# Substitutions in a minibinder against a bacterial HIT domain-containing protein

Target, a bacterial HIT domain-containing protein: MGSVFYEKEKIAENEYSFAVYDKYPVTEGHTLVVPKQEIADLFALSLEEYLACFKLVKQVRKILIDVYQPQGFNIGVNNSPVAGQTIPHAHIHIIPRYEGDVENPRGGIRNIIPGKGDY

Starting minibinder, 93 residues: MEKVTVRASKDEDFIYLSLRKNEPGPVLKLHKDLPPKKKFKKVVKRFRELAKKYYGDSLDKEVEKAVKEFEKLYKEVRREYRKKKGKKGGKKQ

Structure prediction before any mutation:
């Protein structure tokens, strides 16, 4: 039985990975790049699979620019339960950012720890 | 060889308009849980704009066919949304 990602309409795909829109988008266009191998740890992928995922990230970014015209991106991975991984199938988040979507974007990824984005 | 070039589709969470030919291309979506009237119109407008930008008029028939199918899916979403407002059903993920 595959993970829920396999049932989604794919927006991009290569030999080892595919991309789908996130069910719970943080921003418009929030997309996941998912290895075809169902494995929880992104870093347990072969080098070939790992590189294919990041090649697809680059392609997805281009598509999202065309569709949504964002001004920036946050890209990240929740790798392991301690980092908030809830589905045991590795996936890379691509979160388009739009001018004004937060009052103060300073800190960026640091904000995943409350209060650590203020520096 | 798959010849899915321009189409409407759905899964559990979204309905989609897809524009693919020789390369991966735009896929637009409408969330089934959102009030869809203004967003439906925006999605269709953007889809037509992108189709014109990338393909001119060469896919006009396919584009309008996909939009018509997307509208059918949208009407289903509206119908199901009204049913949900009339009663609460649990949903598992």
């Amino acid at each position: 039985m595959g993970s829920v990602f396999y049932e989604k309409e794919k927006i991009a795909e290569n030999e080892y990975s595919f991309a789908v829109y996130d069910k719970y988008p943080v921003t418009e266009g929030h997309t996941l790049v998912v290895p075809k191998q169902e494995i929880a740890d992104l870093f347990a992928l072969s080098l070939e699979e790992y590189l294919a995922c990041f090649k697809l990230v680059k392609q997805v970014r281009k598509i999202l620019i065309d569709v949504y015209q964002p001004q920036g991106f946050n890209i990240g991975v929740n790798n392991s339960p301690v980092a908030g991984q809830t589905i045991p199938h590795a996936h890379i988040h691509i979160i388009p950012r739009y001018e004004g979507d937060v009052e103060n974007p300073r800190g960026g990824i640091r904000n995943i720890i409350p209060g650590k984005g203020d520096y | 060889m798959e010849k899915v070039t321009v189409r409407a589709s759905k899964d559990e969470d979204f309905i989609y308009l897809s524009l693919r030919k020789n390369e991966p291309g735009p896929v637009l979506k409408l969330h089934k849980d959102l009030p869809p009237k203004k967003k439906f119109k925006k999605v269709v407008k953007r889809f037509r704009e992108l189709a014109k930008k990338y393909y001119g008029d060469s896919l006009d028939k396919e584009v309008e066919k996909a939009v018509k199918e997307f509208e059918k899916l949208y009407k289903e979403v509206r119908r199901e949304y009204r049913k949900k407002k009339g009663k609460k059903g649990g949903k598992k993920q």

The site has two neighboring parts. The binder's strands and an adjoining loop meet a largely charged patch around target K8, E9, Y21 and K23. Its first helix, along with P26 and L28, lies against a target helix bearing D66 and V67.

All structures and binding changes here are computed by a model, not measured. Each mutant is made from, and compared with, the working design, meaning the best sequence so far.

## E12R

Here's the takeaway for E12R: predicted binding holds steady. Binder E12 sits in a loop and only grazes target K23. Arginine puts a like charge near that lysine, apparently at little cost on this edge of the interface. The substitution is not kept.

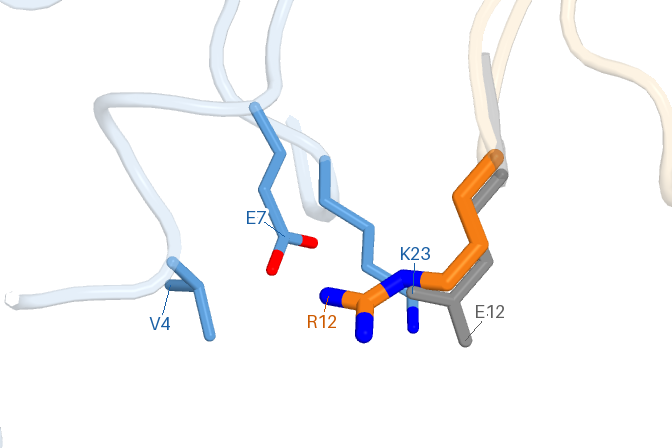
E12R near target V4, E7 and K23, with the old side chain gray, the new one orange and target residues blue. In every panel, a dashed line is a polar contact in that particular model; only those that persist from model to model count as bonds in the text.

## F14W and K29W

The F14W/K29W mutant's predicted affinity decreases. In the working design, strand residue F14 rests against target K8, Y21, D22 and K23, while binder K29 touches target Y21 and forms a salt bridge with E28. The mutant cannot be placed reliably on the target. The tryptophans may be too bulky, but their effects cannot be separated, and neither is kept.

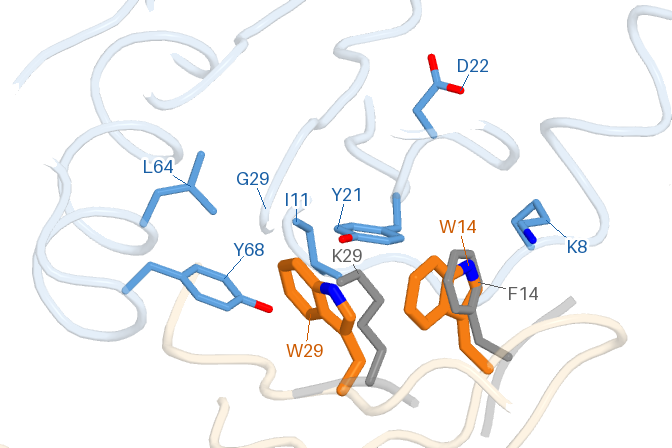
K29W and F14W, with target residues including K8, Y21, D22 and Y68.

## S9I and Y54P

After S9I and Y54P, the binder is expected to bind far more loosely. Binder S9 hydrogen-bonds to target E9, and binder Y54 both hydrogen-bonds to and leans on target D66. The mutant has no dependable bound structure. Both hydroxyls are gone, and proline may also distort the first helix. The pair is dropped.

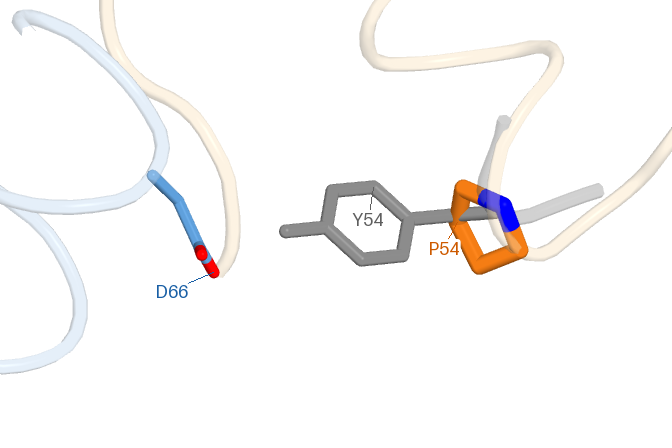
Y54P beside target D66, with the mutant overlaid on the earlier design's pose.

## R7L and L28E

With R7L and L28E, modelled binding deteriorates sharply. These strand positions originally supply a salt bridge from R7 to target E9 and a hydrophobic contact from L28 to target V67. The mutant's placement is uncertain, but leucine cannot pair with a charge, and glutamate is costly to bury against valine. Either could explain the loss, and neither is kept.

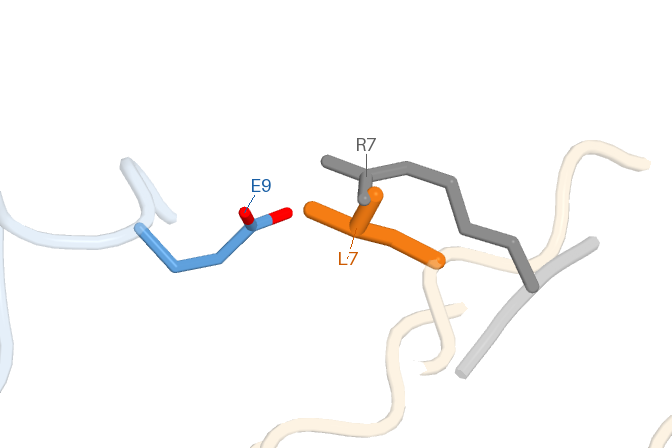
R7L beside target E9, with the mutant overlaid on the earlier design's pose.

## K29P

The K29P mutant's computed affinity increases. In the binder's third strand, proline gives up lysine's salt bridge to target E28, keeps the contact with Y21 and reaches Y68. Binder H31 also settles against target P25. A compact nonpolar ring seems to suit these tyrosines better than a long charged chain. K29P enters the working design.

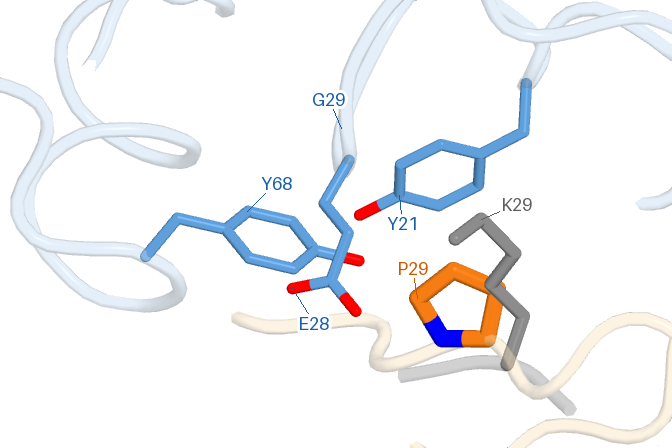
K29P among target Y21, E28, G29 and Y68.

## F14M

After F14M, the binder is predicted to bind more loosely. Methionine still touches target Y21 and D22 but lacks phenylalanine's contact with K23. Elsewhere, binder V27 gains packing against target Y21, while binder K39 loses a salt bridge to target E28. The flat ring probably covers this surface better than a flexible chain does. F14 stays.

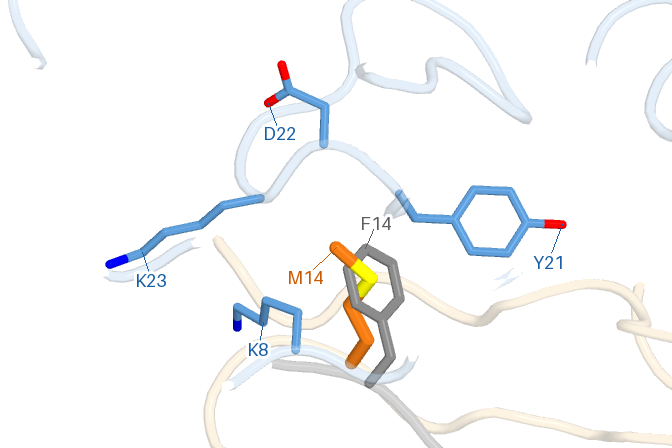
F14M with target K8, Y21, D22 and K23.

## S9V and K42Q

For S9V with K42Q, computed binding holds steady. Valine replaces serine's hydrogen bond to target E9 with packing against the same residue. In the binder's first helix, glutamine loses lysine's salt bridge to target E28. These polar contacts appear dispensable, unless the substitutions offset each other. The working design is unchanged.

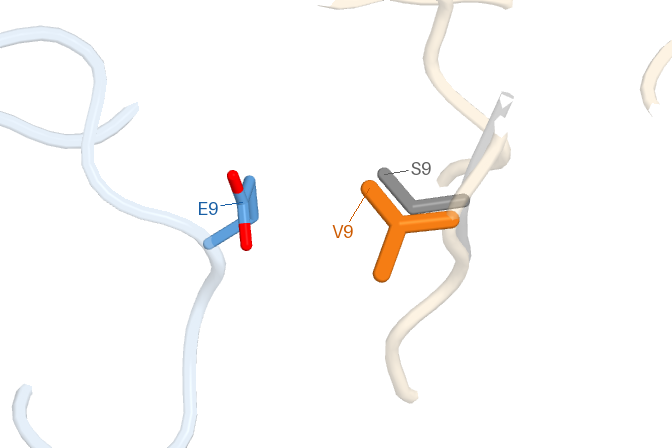
S9V next to target E9.

## L28I

The L28I mutant's predicted affinity falls. Leucine lies against target V67, whereas isoleucine finds no lasting contact, and the binder shifts. Binder D11 loses its salt bridge to target K8 and its hydrogen bond to the E9 backbone, and binder V27 loses its backbone hydrogen bond to target Y21.

New contacts, from binder E12 to target K8 and binder P24 to target I11 and I63, evidently do not compensate. The two side chains are isomers, so shape seems to matter here beyond hydrophobicity. L28 stays.

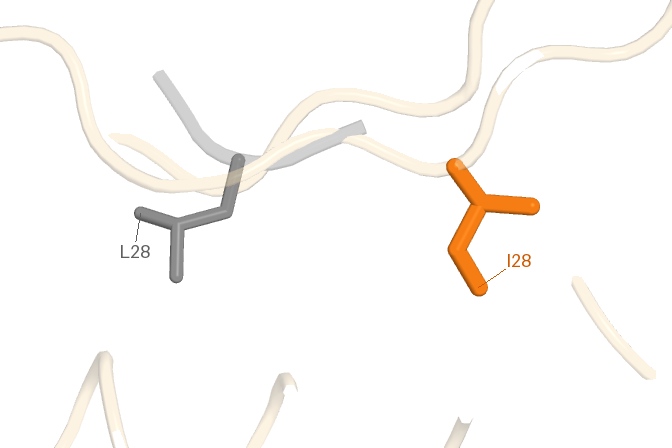
L28I, with the old binder overlaid on the new pose and no target residue near enough to draw.

## P29A

After P29A, the binder is expected to bind less tightly. Alanine retains proline's contact with target Y21 but falls short of Y68. Binder F14 also slips off target K23, although binder P24 picks up target I63. Proline's ring or its restricted backbone probably offers something that small size alone does not. P29 stays.

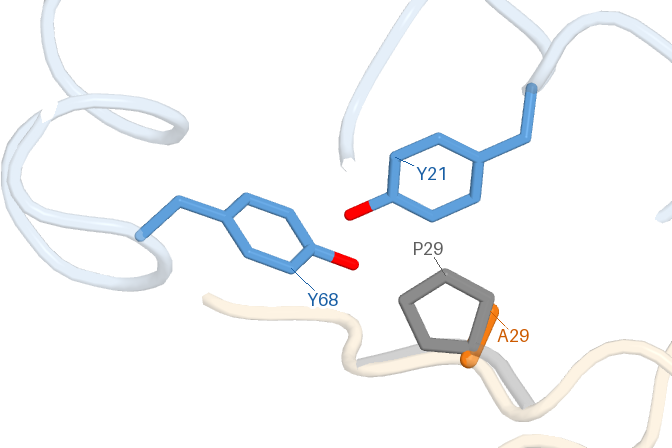
P29A with target Y21 and Y68.

## F14M and H31N

With F14M and H31N together, predicted binding deteriorates greatly. Methionine this time keeps phenylalanine's partners, target Y21, D22 and K23. Binder H31 hydrogen-bonds to the target K23 backbone and rests on P25, while asparagine only brushes K23.

Binder D11 loses its bond to target E9, binder L28 leaves target V67, and the backbone bond to target Y21 passes from binder V27 to G25. F14M alone costs less, suggesting that H31N adds to the damage. Both are dropped.

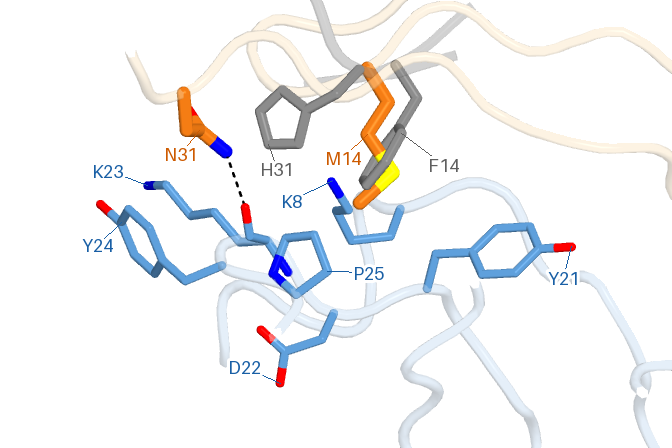
F14M and H31N, with target residues including Y21, D22, K23 and P25.

## P24N

The P24N mutant's modelled affinity rises. In the working design, this loop proline sits against target A12. Asparagine instead hydrogen-bonds to target Q59. Its amide can both donate and accept hydrogen bonds, which may suit this partly polar rim, and removing proline may let the loop adjust. P24N is carried forward.

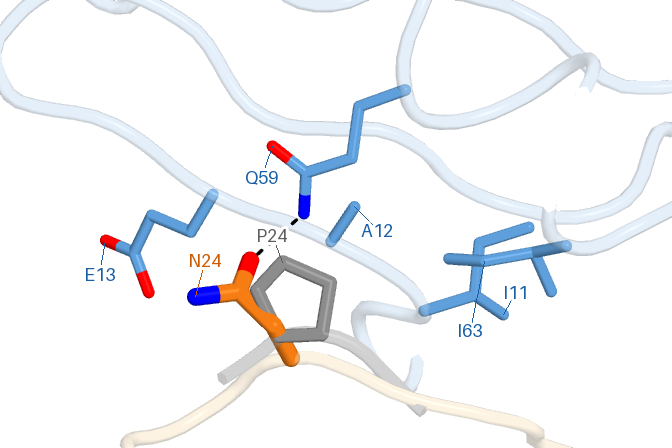
P24N among target I11, A12, E13, Q59 and I63.

## P26L and L50A

After P26L and L50A, looser binding is predicted. Binder P26 only skims target I63 and V67, and leucine merely skims V67. Helix residue L50 lies against target D66 and V67, contacts that alanine loses. That lost packing is a plausible cause, though not an isolated one, and new salt bridges to target E9 and E28 do not rescue it. Neither substitution is kept.

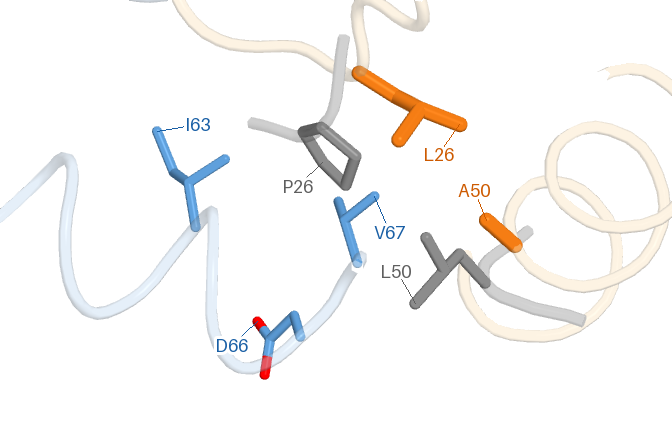
P26L and L50A near target I63, D66 and V67.

## P26Q

The takeaway for P26Q is that modelled binding stays about level. Glutamine turns proline's glancing contact into a hydrogen bond to target D66 and packing against V67. Salt bridges also appear from binder R20 to target E9 and binder K42 to target E28. The contacts do not explain the lack of gain. P26 stays.

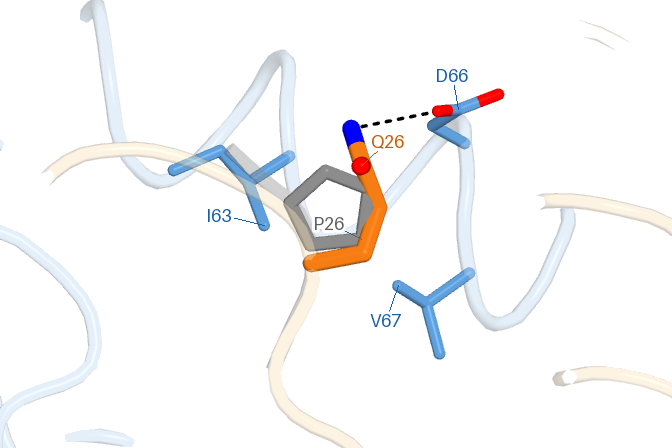
P26Q near target I63, D66 and V67.

## R20K and E23R

The R20K/E23R mutant's predicted affinity increases. Lysine at strand position 20 keeps arginine's hydrogen bond to the target K10 backbone and adds a salt bridge to E9. Binder E23 hardly reaches target A12, but arginine pairs with target E13, despite the like charge of target K36 nearby.

Binder N24 trades target Q59 for packing on A12 and a bond to the E13 backbone, and binder G25 bonds backbone to backbone with target I11. Charge matching and a better seated loop may both contribute. The substitutions are carried forward together.

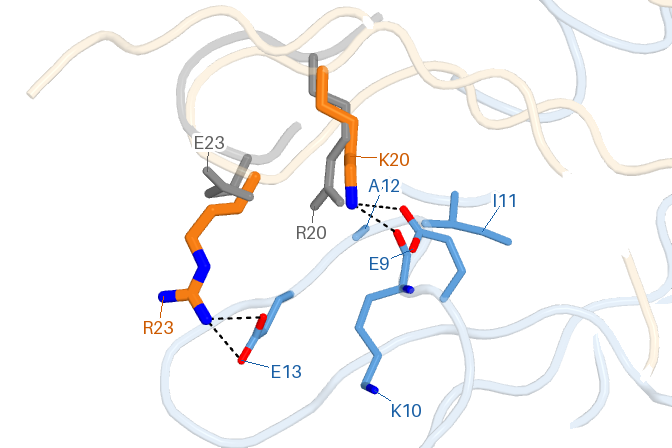
R20K and E23R along target E9, K10, I11, A12 and E13.

## S18L and V27W

After S18L and V27W, the binder is expected to bind much more loosely. Leucine loses serine's hydrogen bond to target E9. Binder V27 nestles against target I11 and Y21; tryptophan keeps the backbone bond to Y21 but spreads over E9, K10 and I11. Binder R7 and K20 lose their salt bridges to target E9, and K20 its bond to target K10. The added nonpolar bulk probably disrupts this polar network. Both are dropped.

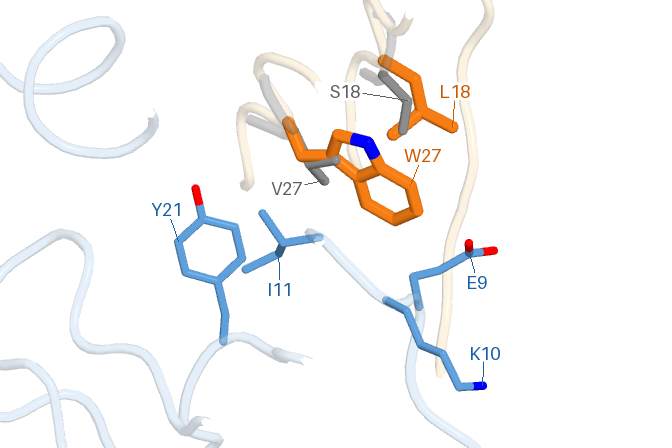
V27W and S18L with target E9, K10, I11 and Y21.

## R23N and G25S

With R23N and G25S, computed binding deteriorates. Asparagine gives up the salt bridge to target E13 and only grazes Q59. Serine loses glycine's backbone bond with target I11, and binder N24 comes away from target A12. The loop may depend on the positive charge, on glycine's conformational freedom, or on both. The working design is unchanged.

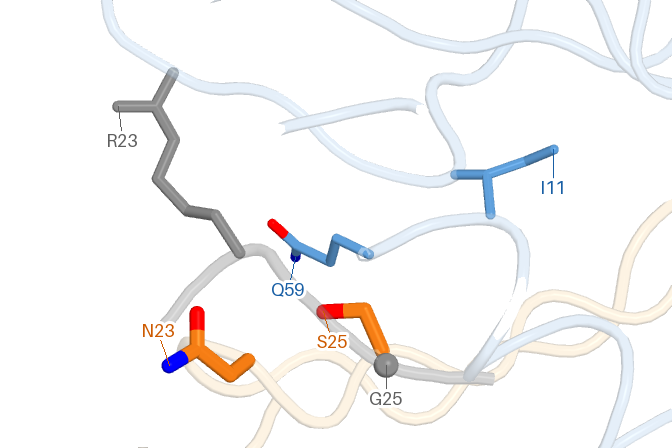
R23N and G25S near target I11 and Q59, with the old binder overlaid on the new pose.

## F14K and L28N

The F14K/L28N mutant's modelled affinity decreases. Lysine replaces phenylalanine's broad contact across target Y21, D22 and K23 with a hydrogen bond to the D22 backbone. Binder D13 loses its hold on target K23, which pairs with binder E12 instead. Asparagine still touches target V67, but an amide is probably a poorer partner for it than leucine. Neither substitution is kept.

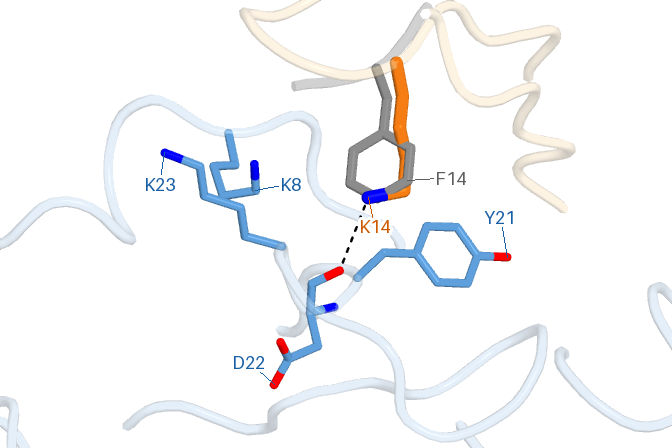
F14K with target K8, Y21, D22 and K23.

## L34E and Y54H

After L34E and Y54H, the binder is predicted to bind tighter. Loop position 34 makes no persistent target contact as either residue. Histidine keeps tyrosine's hydrogen bond to target D66 without the packing, and binder P26 now rests on target V67. These contacts do not clearly explain the gain or assign it to either substitution. Both are kept.

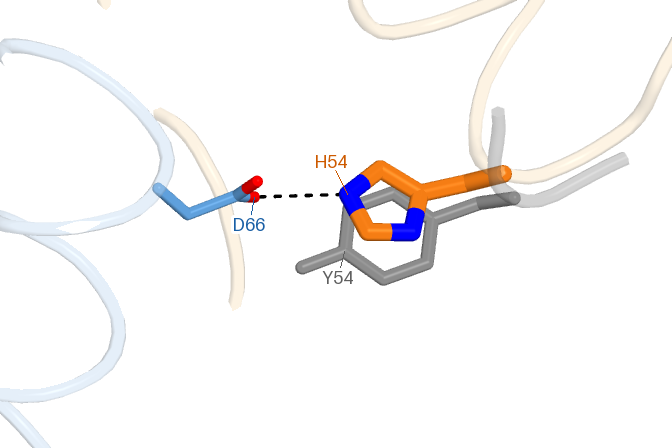
Y54H beside target D66.

## The final design

The best design overall carries R20K, E23R, P24N, K29P, L34E and Y54H. Its predicted binding is far better than that of the starting design, and its interface is modelled with confidence.

Final sequence: MEKVTVRASKDEDFIYLSLKKNRNGPVLPLHKDEPPKKKFKKVVKRFRELAKKHYGDSLDKEVEKAVKEFEKLYKEVRREYRKKKGKKGGKKQ

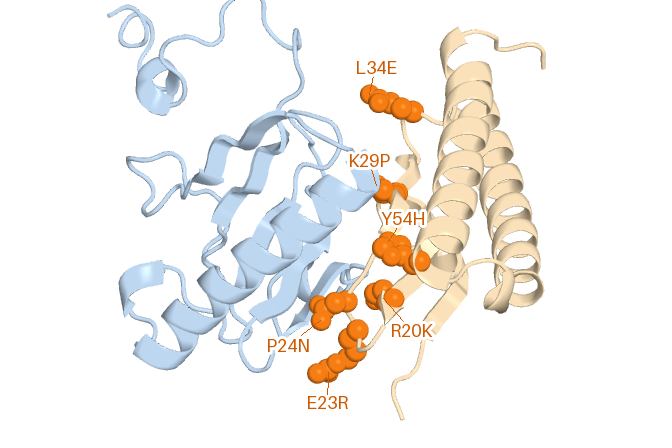
The final complex, with the target pale blue, the binder pale orange and side chains that differ from the start as orange spheres.

## What this target wants from a binder

The predictions favor polar and positive partners along the target's E9 to E13 stretch. Binder R7, S9 and K20 surround target E9, and binder R23 pairs with target E13, while binder N24 and G25 bond to the target backbone. Acidic binder residues D11 and D13, never varied here, meet target K8 and K23.

Around target Y21 and K23, they favor aromatic F14, compact V27 and P29, and hydrogen-bonding H31 on the binder. Against target V67, they favor leucine at binder position 28 and probably at 50, with binder K53 and H54 as polar partners for target D66.

The substitutions to avoid are, most clearly, methionine at 14, isoleucine at 28 and alanine in place of P29. Paired mutants also argue, less directly, against polar residues at 28, proline in the first helix and bulky nonpolar groups crowding target E9 or Y21. Salt bridges to target E28 appear optional, and added contacts alone do not guarantee better predicted binding.